# Reading a Designed Interface: A Minibinder Against a GNAT-Domain Protein

The target is a GNAT domain and Acyl-CoA N-acyltransferase domain-containing protein from Strongyloididae; the sequence shown may be one domain of it. The binder is a minibinder of 86 residues.

Target sequence: MTMNIIFRKPNDNDIDKINHFIADIFNKVEPVNQGIGLCGNCMLNWASSPPISIGKLSIDSNLSLLAEHEGQLIGARLISISDRPQKIDNDVSINFEYCDKCKKKGEDFDRFLKMLYKLKNQVWDLVPSDVTKLAHREISAVKKEYQRKGIGRQLAEKEFSDEYLRSLGIHGIVSETSSIANQHLLKSIGFKPLAEEKYSDYDIHPADGGQSLVLNFKKI

Starting binder sequence: MEYSEEFKEEFREELKDFKEFLEKKGIDFKELLAESEEQKEALKEFFINFLLDDGEGGDQVFNAQILSLSLEEVLELFKEFDEENS

Folding the sequences together gives this model.
């Protein structure tokens, strides 16, 4: 049976929809959060939080792609873009509050965010100096019911060739992978690990048994 | 090795879909399973590639469980659940 899947670029009206999708994916299928267990509202507060929501950042890149079925968002490729900075800002404050039920779980999530930003702050020190613009693969996900139908592959490939990215001045792709499977996948398609942070150093216990959060890079 | 019922159920479903995938490519699963050790290693590799073909958004917990298994463990699961295919 052929499903009618619509692939389209997001616009400003999609910000809230994207933030809800991100929170839902992290809350249900992302192995680190499956181990931590924040409630849906707390995950949404994180996804929507300043300094810039992931939904807004993903729209600004013009490289993100949504998959819809019957008007519902069922998959996404969420990309952000960054330029090599003249000055690295290592003092990123993420302000949001956990509900009362999530206060202890929030301590675990805060440690996860610390390890994530420790990797993010190393990106420009570790990528080759001739790379001045990066595409960041922030999230790539398909709802469980729509998996095994080639939708994830179409999201990854549509309008995302190395040649097209080079035409935009992008000479590298980075991604922080939290799961064993995504780490294996990126390695199989040419990414190299540049840095890692061990979950045991942060008392984090992902549902898939993963041992590290990994910063990956592919030169274009 | 003892596997949870949830893992066994998912493995059975994925093996069924994998056999259908192979059939569409003209590949007979049982013939590969019965062949040389080189063919058995290739069969495991085909299965892993099949599981990861959903992109980054695939079933990350199940895929990680499969990636943690040795060739012998995967082959034992193939044989067990292929025999149940009736």
């Amino acid at each position: 049976m052929t499903m009618n899947i619509i692939f389209r670029k997001p616009n400003d009206n999609d910000i809230d929809k994207i933030n809800h999708f991100i929170a839902d994916i992290f809350n249900k299928v992302e192995p680190v959060n499956q181990g931590i267990g924040l409630c849906g509202n707390c995950m949404l507060n994180w996804a929507s939080s300043p300094p810039i929501s992931i939904g807004k950042l993903s729209i600004d890149s013009n490289l993100s792609l949504l998959a819809e079925h019957e008007g519902q968002l069922i998959g996404a490729r969420l990309i952000s873009i960054s330029d090599r900075p003249q000055k690295i800002d290592n003092d990123v404050s993420i302000n949001f509050e956990y509900c009362d039920k999530c206060k202890k779980k929030g301590e675990d999530f805060d440690r996860f965010l610390k390890m994530l930003y420790k990797l993010k702050n190393q990106v420009w020190d570790l990528v080759p100096s001739d790379v001045t613009k990066l595409a960041h693969r922030e999230i790539s996900a398909v709802k469980k019911e729509y998996q095994r139908k080639g939708i994830g592959r179409q999201l990854a490939e549509k309008e995302f060739s190395d040649e097209y990215l080079r035409s935009l001045g992008i000479h590298g792709i980075v991604s922080e992978t939290s799961s064993i499977a995504n780490q294996h996948l990126l390695k199989s398609i040419g990414f190299k690990p540049l840095a890692e942070e061990k979950y045991s150093d942060y008392d984090i216990h992902p549902a898939d048994g993963g041992q590290s959060l990994v910063l990956n890079f592919k030169k274009i | 090795m003892e596997y949870s019922e949830e893992f066994k159920e998912e493995f059975r479903e994925e093996l069924k879909d994998f056999k259908e995938f192979l059939e569409k490519k003209g590949i007979d699963f049982k013939e590969l399973l019965a062949e040389s050790e080189e063919q058995k290693e290739a069969l495991k590799e085909f299965f892993i590639n099949f599981l990861l073909d959903d992109g980054e958004g695939g079933d990350q917990v199940f895929n990680a469980q499969i990636l943690s298994l040795s060739l012998e463990e995967v082959l034992e699961l193939f044989k067990e659940f292929d025999e149940e295919n009736s």

The site combines two kinds of surface. One is basic and polar: the target's Lys144, Arg148 and Arg153, with the backbone around Gly150 and Gly152. The other is more hydrophobic: Ile180 and Ala181 on a helix, with His184 and Leu185 further along it. Between them runs a strand containing Ser140 and Val142.

The starting binder meets the basic surface with acids. Glu10 and Glu14 on helix 1 pair with Lys144 and Arg148, while Asp53 and Asp54 on helix 2 pair with Arg153 and Arg148. A loop containing Glu56 and Gly57 runs beside the strand, and helix 3 lays Gln60, Ala64 and Leu67 along the target from Pro31 to His184.

Every structure and every change in binding described here is computed by a model that scores predicted interfaces; none has been measured. Each trial is compared with the incumbent, the best design so far.

## 1. Trial 1: Asp53→Glu

Put simply, Asp53→Glu is predicted to make this binder stick to the target more tightly, and it becomes the incumbent. Residue 53 lies on the binder's helix 2. As aspartate, it forms a salt bridge with the target's Arg153. As glutamate, it makes only light contact with Arg148, Gly150, Gly152 and Arg153. Nearby, Phe50 gains a hydrogen bond from its backbone to Arg148, while Asp59 loses its salt bridge with Lys144. Glutamate keeps the negative charge on a longer side chain, which may suit this basic stretch, but the contacts alone do not account for the gain.

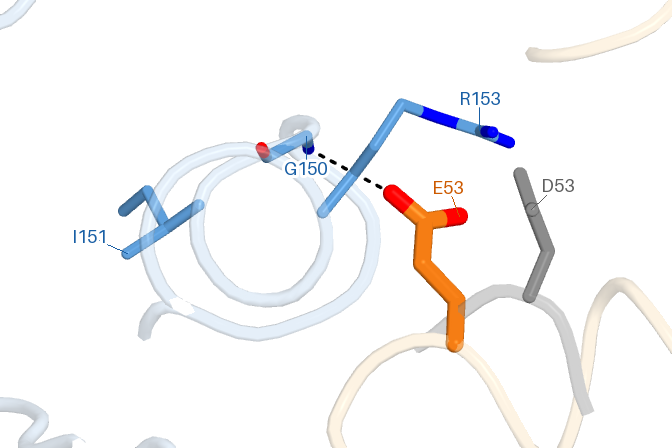
Close-up of Asp53→Glu, with the old side chain in gray, the new one in orange and target residues Gly150, Ile151 and Arg153 in blue. Throughout, dashed lines are the polar contacts of just the one model drawn; the discussion ignores those that don't recur across predictions.

## 2. Trial 2: Phe50→Tyr, Leu52→Met and Gly57→Asn

The Phe50→Tyr, Leu52→Met, Gly57→Asn variant of this binder is predicted to be a far weaker binder than the incumbent, which stays in place. On helix 2, Tyr50 keeps both of Phe50's contacts with Arg148: the backbone hydrogen bond and the packing. Met52 rests against the target's Ala181, where Leu52 had rested against Leu185. In the loop, Gly57 gives up its backbone hydrogen bond to Gln147, and Asn57 packs against that residue instead. The lost loop contact is one plausible cause, but three mutations arrived together and none can be singled out.

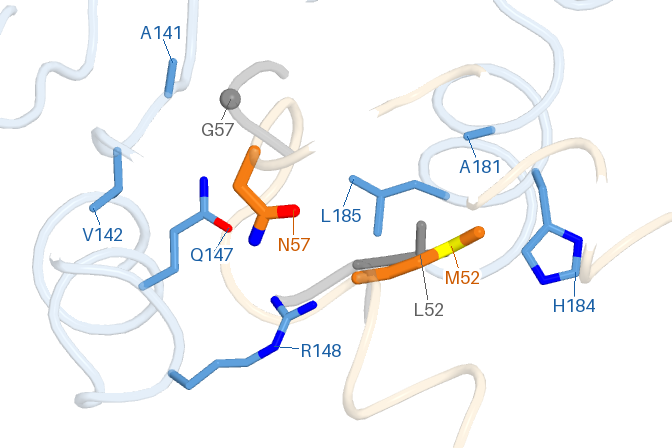
Close-up of Gly57→Asn and Leu52→Met, with target residues Ala141, Val142, Gln147, Arg148, Ala181, His184 and Leu185.

## 3. Trial 3: Gly57→Glu, Gln60→His and Leu67→Asn

Variant Gly57→Glu, Gln60→His, Leu67→Asn behaves in the model as a badly compromised binder, and the incumbent is retained. Before the change, Gly57 makes a backbone hydrogen bond to Gln147. At the start of helix 3, Gln60 packs against Pro31 and Ser179 and hydrogen-bonds to Ser179. Further along, Leu67 covers Ala181 and His184. For the triple mutant the model finds no placement it trusts, so its new contacts cannot be read. Asparagine is a polar replacement for a hydrophobic leucine, which may contribute, but the trial does not separate the three changes.

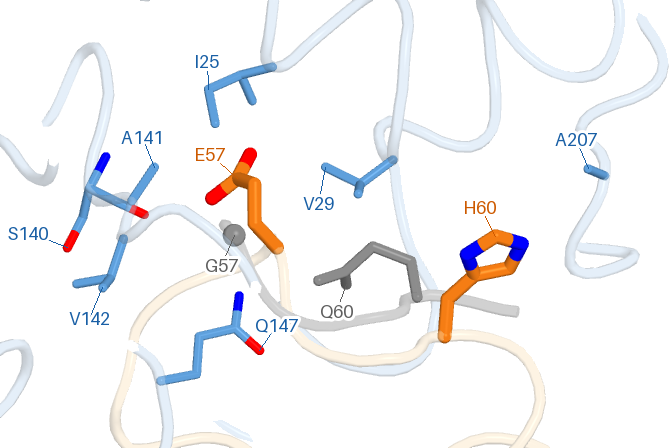
Close-up of Gly57→Glu and Gln60→His, with target residues Ile25, Val29, Ser140, Ala141, Val142, Gln147 and Ala207.

## 4. Trial 4: Glu14→Ser, Phe50→Leu and Val74→Leu

Relative to the incumbent, Glu14→Ser, Phe50→Leu, Val74→Leu seems, by prediction, to favor complex formation with the target. This triple mutant becomes the new incumbent. Glu14, on helix 1, had a salt bridge with Arg148; Ser14 only grazes that residue. Leu50 still packs against Arg148 but lacks Phe50's backbone hydrogen bond. Residue 74, on helix 4, has no steady target contact in either form.

Elsewhere, Glu10 and Asp17 both gain salt bridges with Arg148, and Ile48 settles against Ser188. Leu51 loses its backbone hydrogen bond to Arg148, and Asp54 loses its packing on Val142 and its hydrogen bond to the backbone of Arg148. The new acidic partners may compensate for the charge lost at position 14, though the gain belongs to the group of mutations, not to any one of them.

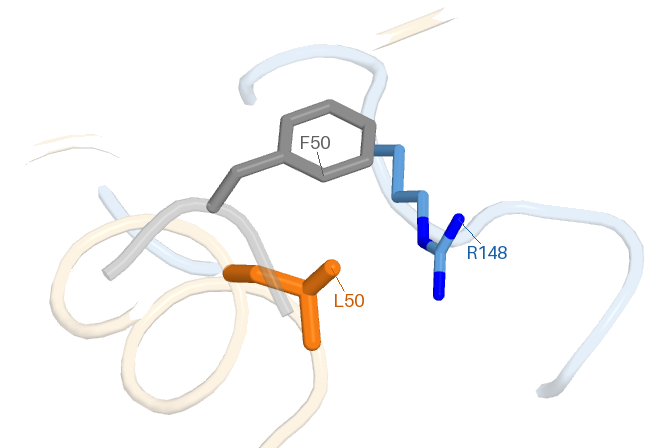
Close-up of Phe50→Leu, with target residue Arg148.

## 5. Trial 5: Asn49→Ser

Change: Asn49→Ser. Predicted effect on the binder's hold on the target: much looser. The incumbent keeps its asparagine. Asn49, on helix 2, hydrogen-bonds to the target's Arg153, and Ser49 does the same. Glu53 even gains a salt bridge with Arg153. The listed contacts therefore give no reason for so large a predicted loss, and it is best left unexplained.

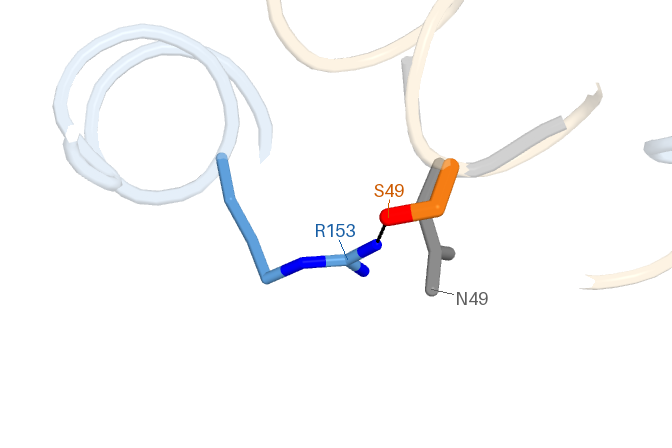
Close-up of Asn49→Ser, with target residue Arg153.

## 6. Trial 6: Glu23→Lys, Asn63→Ile and Leu67→Ile

Put simply, Glu23→Lys, Asn63→Ile, Leu67→Ile is predicted to make this binder stick to the target about as well as before, so the incumbent does not change. Residue 23, on helix 1, has no steady contact with the target as either glutamate or lysine. On helix 3, Ile63 packs on Ala181 as Asn63 did. Ile67 keeps Leu67's contacts with Ile180 and His184 but gives up Ala181. Around them, Asn49 loses its hydrogen bond to Arg153 and Leu50 its packing on Arg148, while Glu45 gains a hydrogen bond to His184. Leucine and isoleucine are similar in size and both hydrophobic, which may be why position 67 accepts the exchange.

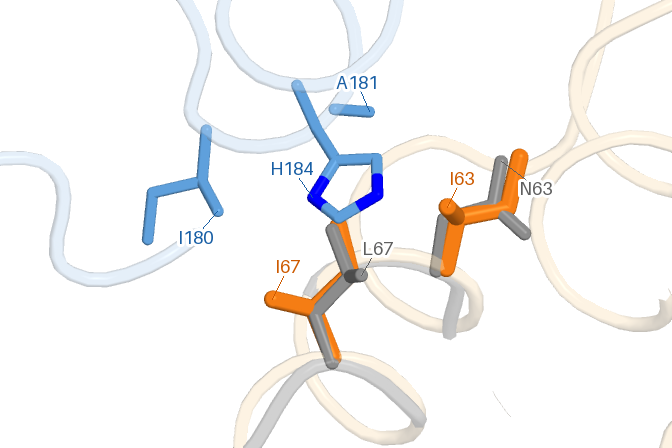
Close-up of Leu67→Ile and Asn63→Ile, with target residues Ile180, Ala181 and His184.

## 7. Trial 7: Leu51→Phe, Gln60→Leu and Val61→Thr

The Leu51→Phe, Gln60→Leu, Val61→Thr variant of this binder is predicted to be a far weaker binder than the incumbent, which is kept. On helix 2, Phe51 packs on Arg148, leaving Leu51's place against Leu185. On helix 3, Leu60 still meets Pro31 but loses both the packing on Ser179 and the hydrogen bond to it. Val61 had packed on Ala207 and Asp208; Thr61 has no steady contact.

Asp17's salt bridge with Arg148 also disappears, although Asp59 regains one with Lys144. Leucine's nonpolar side chain cannot replace glutamine's hydrogen bond, a likely part of the loss, but the three mutations remain entangled.

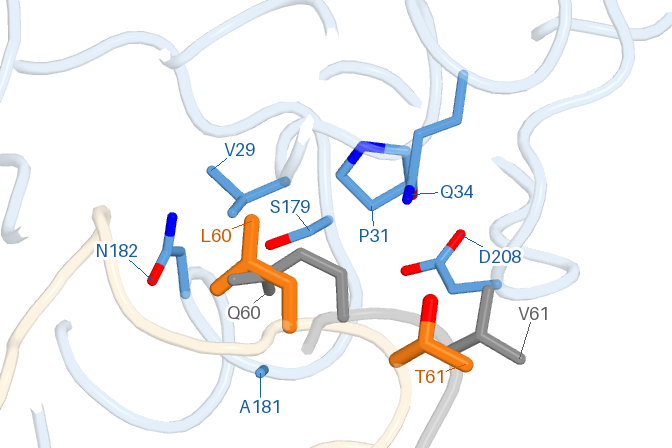
Close-up of Gln60→Leu and Val61→Thr, with target residues Val29, Pro31, Gln34, Ser179, Ala181, Asn182 and Asp208.

## 8. Trial 8: Leu67→Ile

Variant Leu67→Ile behaves in the model as a binder roughly equivalent to the incumbent, which is not replaced. This is the helix 3 exchange from Trial 6, now tested alone. Ile67 packs on the target's Ile180, Ala181 and His184, just as Leu67 did. Small shifts occur elsewhere: Asn49 again loses its hydrogen bond to Arg153, and Leu52 takes up packing on His184 as Leu51 leaves Leu185. The preserved hydrophobic contact is the simplest explanation for the unchanged prediction.

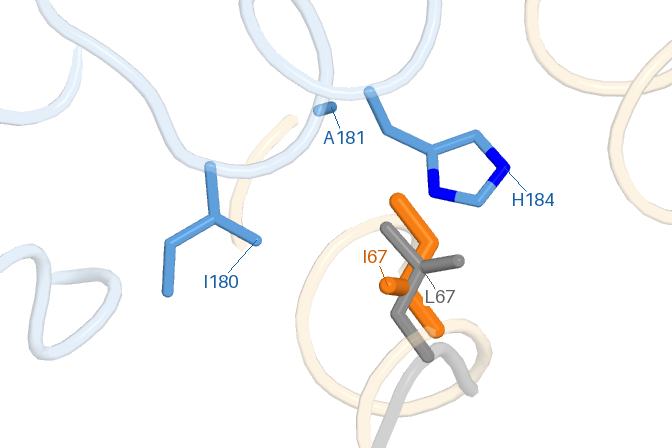
Close-up of Leu67→Ile, with target residues Ile180, Ala181 and His184.

## 9. Trial 9: Phe21→Ala

Relative to the incumbent, Phe21→Ala seems, by prediction, to leave complex formation with the target essentially unaffected. The incumbent stands. Residue 21 is on helix 1 and has no steady target contact as phenylalanine or as alanine. Its distance from the interface probably explains the small effect. Helix 2 shows the same minor rearrangements as in Trial 8, including the loss of Asn49's hydrogen bond, again without a predicted cost.

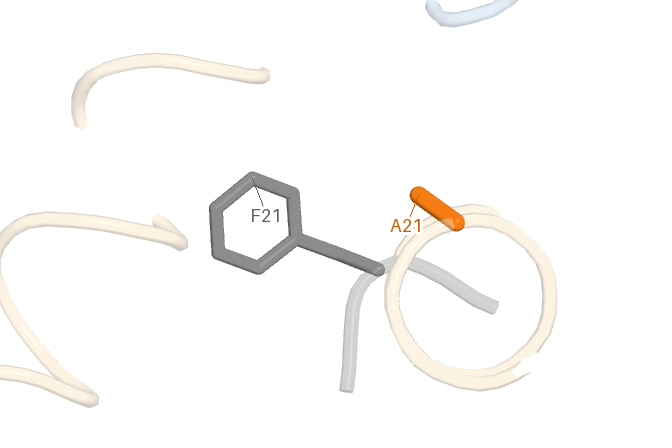
Close-up of Phe21→Ala, with the old binder laid onto the new pose and no target residue close enough to be drawn.

## 10. Trial 10: Asn63→Ile

Change: Asn63→Ile. Predicted effect on the binder's hold on the target: neither clearly tighter nor looser. The incumbent remains. Asn63, on helix 3, packs on the target's Ala181, and Ile63 does the same. Asparagine makes no listed hydrogen bond here, so losing its polar group may cost little. Equally, the more hydrophobic isoleucine brings no predicted advantage.

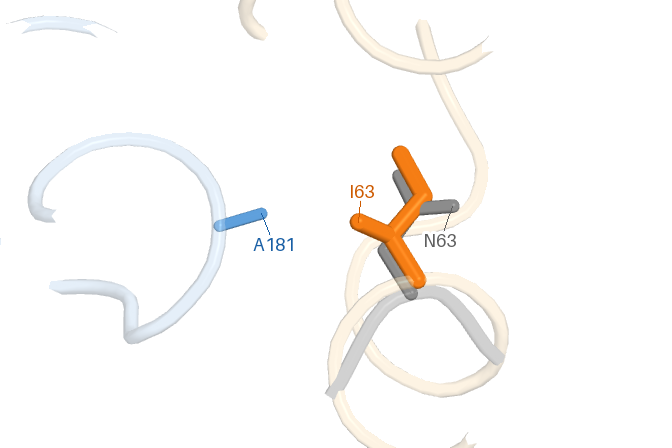
Close-up of Asn63→Ile, with target residue Ala181.

## 11. Trial 11: Glu10→Trp

Put simply, Glu10→Trp is predicted to make this binder stick to the target about as tightly as before, and the incumbent is unchanged. On helix 1, Glu10 forms salt bridges with the target's Lys144 and Arg148. Trp10 has no charge to offer and makes only slight contact with Arg148. Asp17 and Asp54 are still available to Arg148, and this overlap may soften the loss. Trp10 gains no substantial contact of its own.

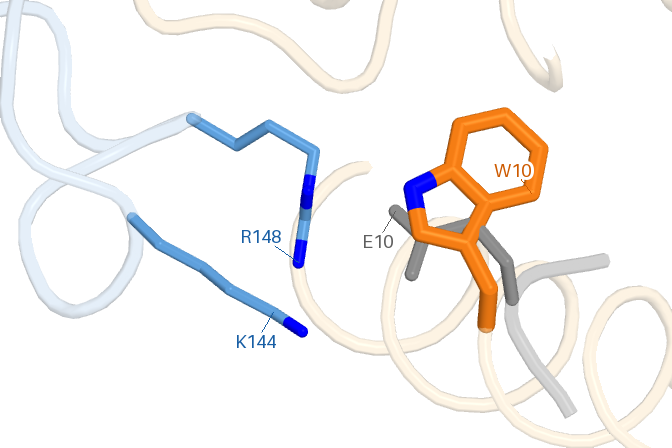
Close-up of Glu10→Trp, with target residues Lys144 and Arg148.

## 12. Trial 12: Gly57→Ala

The Gly57→Ala variant of this binder is predicted to be a far weaker binder than the incumbent, which keeps its glycine. This trial isolates the loop position changed in Trials 2 and 3. Ala57 retains the backbone hydrogen bond to Gln147 and adds packing on the target's Ala141 and Val142. Asp54 also gains hydrogen bonds to the backbone of Arg148 and Gly152. More contacts, then, accompany a much poorer prediction. Since glycine has no side chain, even alanine's small methyl group may be too bulky here.

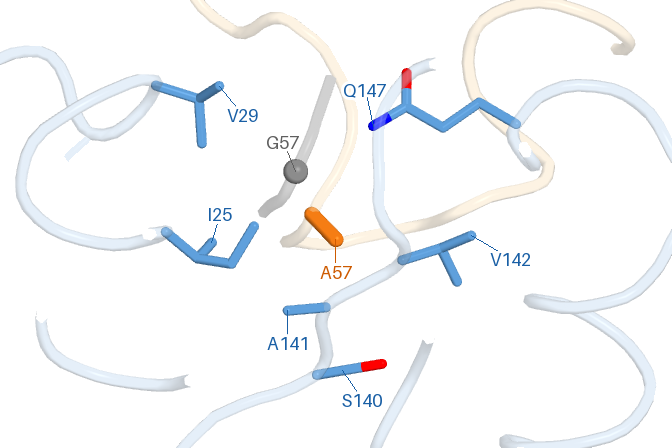
Close-up of Gly57→Ala, with target residues Ile25, Val29, Ser140, Ala141, Val142 and Gln147.

## 13. Trial 13: Leu51→Phe, Glu53→Ser and Gln60→Glu

Variant Leu51→Phe, Glu53→Ser, Gln60→Glu behaves in the model as a badly compromised binder, and the incumbent holds. Phe51 again packs on Arg148 instead of Leu185. In the incumbent, Glu53 hydrogen-bonds to the backbone of Gly150, Gly152 and Arg153 and packs on all three; Ser53 retains only packing on Arg153. Glu60 keeps Gln60's contacts with Pro31 and Ser179. Asp54 loses its salt bridge with Arg148. Serine is shorter than glutamate and uncharged, which may explain the contacts lost at position 53, but the overall result cannot be assigned to one mutation.

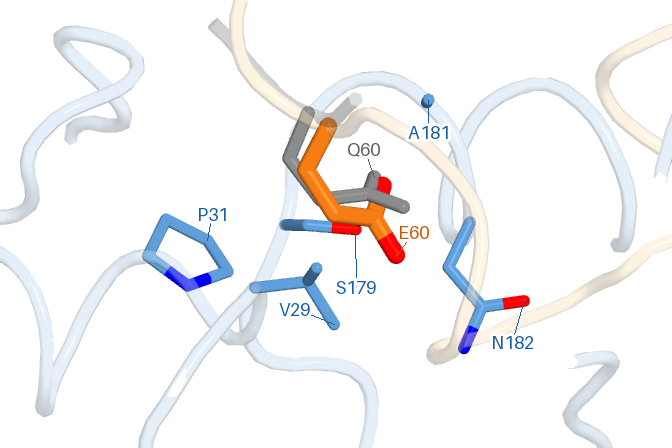
Close-up of Gln60→Glu, with target residues Val29, Pro31, Ser179, Ala181 and Asn182.

## 14. Trial 14: Ile48→Trp

Relative to the incumbent, Ile48→Trp seems, by prediction, to leave complex formation with the target largely unaffected, so the incumbent carries on. Ile48, on helix 2, packs on the target's Ser188; Trp48 packs on His184 instead. One modest contact replaces another, which fits the flat result. Asn49's hydrogen bond to Arg153 and Glu53's to the backbone of Gly150 are lost along the way.

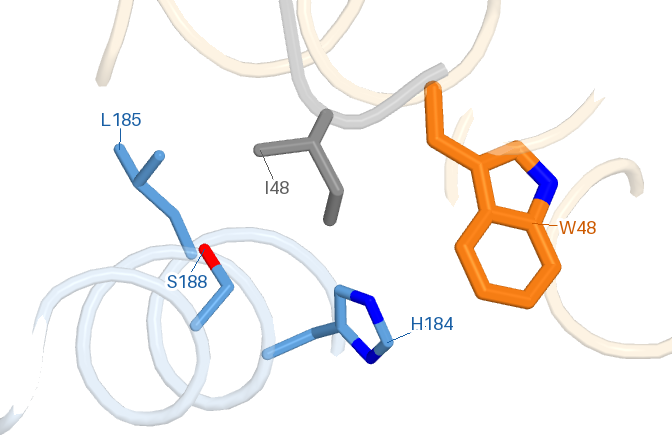
Close-up of Ile48→Trp, with target residues His184, Leu185 and Ser188.

## 15. Trial 15: Val61→Met

Change: Val61→Met. Predicted effect on the binder's hold on the target: looser, though less severely than in Trial 12. The incumbent keeps valine. Met61, on helix 3, packs on the target's Ala207 and Asp208 just as Val61 did. The one listed loss is next door, where Gln60 no longer packs on Ser179. The longer methionine may disturb its neighbor, but the contacts offer only thin support for that.

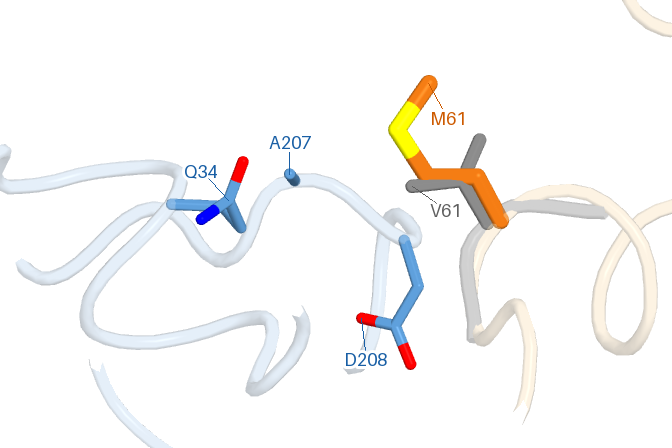
Close-up of Val61→Met, with target residues Gln34, Ala207 and Asp208.

## 16. Trial 16: Leu51→Glu, Glu53→Asp and Val61→Thr

Put simply, Leu51→Glu, Glu53→Asp, Val61→Thr is predicted to make this binder stick to the target far less tightly, and the incumbent stays. Glu51 still packs on Leu185 and adds hydrogen bonds to His184 and to the backbone of Leu185. Asp53 forms hydrogen bonds to the backbone of every residue from Arg148 to Arg153, yet packs only on Gly150. Thr61 just brushes Gln34, Ala207 and Asp208, where Val61 had packed on the last two. Threonine is more polar than valine, which may weaken that packing. The richer hydrogen bonding does not rescue the prediction, and the cause cannot be pinned to one position.

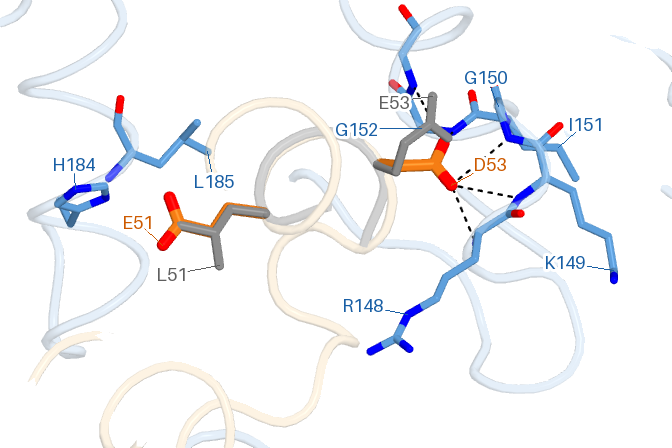
Close-up of Glu53→Asp and Leu51→Glu, with target residues Arg148, Lys149, Gly150, Ile151, Gly152, Arg153, His184 and Leu185.

## 17. Trial 17: Leu67→Asn

The Leu67→Asn variant of this binder is predicted to be a far weaker binder than the incumbent, which is retained. Here the helix 3 mutation from Trial 3 stands alone. Asn67 packs on the target's His184 and hydrogen-bonds to it, but loses Leu67's packing on Ile180 and Ala181. Glu53 gains a salt bridge with Arg153 and loses its packing on Gly152. A polar asparagine is probably a poor substitute for leucine against this hydrophobic surface, and one new hydrogen bond does not make up the difference.

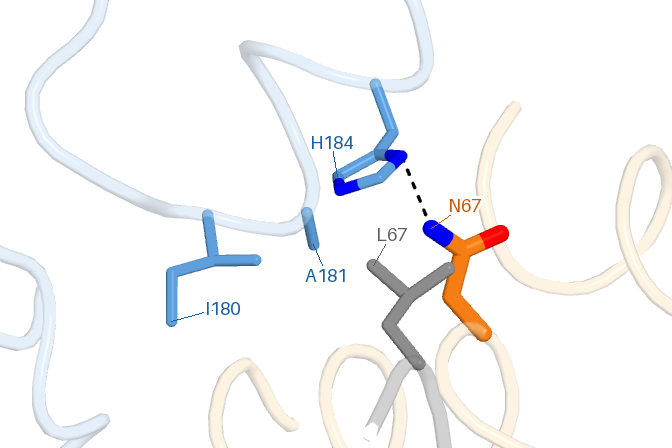
Close-up of Leu67→Asn, with target residues Ile180, Ala181 and His184.

## The Final Design

The best design overall is the incumbent established in Trial 4. It differs from the start by Asp53→Glu, Glu14→Ser, Phe50→Leu and Val74→Leu, and is predicted to bind far better than the starting binder.

Final binder sequence: MEYSEEFKEEFRESLKDFKEFLEKKGIDFKELLAESEEQKEALKEFFINLLLEDGEGGDQVFNAQILSLSLEELLELFKEFDEENS

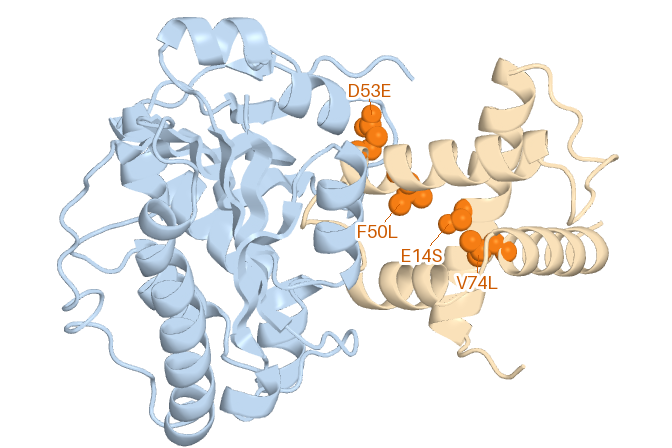
The whole final complex, with the target in pale blue, the binder in pale orange and the side chains that differ from the start shown as orange spheres.

## What This Target Wants from a Binder

The clearest lessons come from mutations tested alone. The predictions favor glycine at binder position 57, beside the target's strand: alanine is much worse, and asparagine and glutamate appear only in groups that fail. At position 67, they favor an aliphatic side chain against Ile180, Ala181 and His184. Leucine and isoleucine are about equal there, while asparagine is far worse. Valine is preferred to methionine at position 61, and threonine there occurs only in losing groups. Asparagine is strongly preferred to serine at position 49, for reasons the contacts do not reveal.

Near Arg148 and Arg153, the predictions favor acidic side chains, but not every acid matters equally. Glutamate at position 53 improves on aspartate in the starting design, while Glu10 can be replaced with little predicted change. Leu50 belongs to a successful group, so its own contribution is unknown. Keeping Leu51 and Gln60 is a cautious choice, because their replacements appear only in losing combinations.

Positions 21, 48 and 63 tolerate the single mutations tried, making them reasonable places to change for other purposes. What the predictions advise against is a side chain at position 57, a polar residue at position 67, and judging a design by its number of hydrogen bonds: several variants gain them and are still predicted to bind far less well.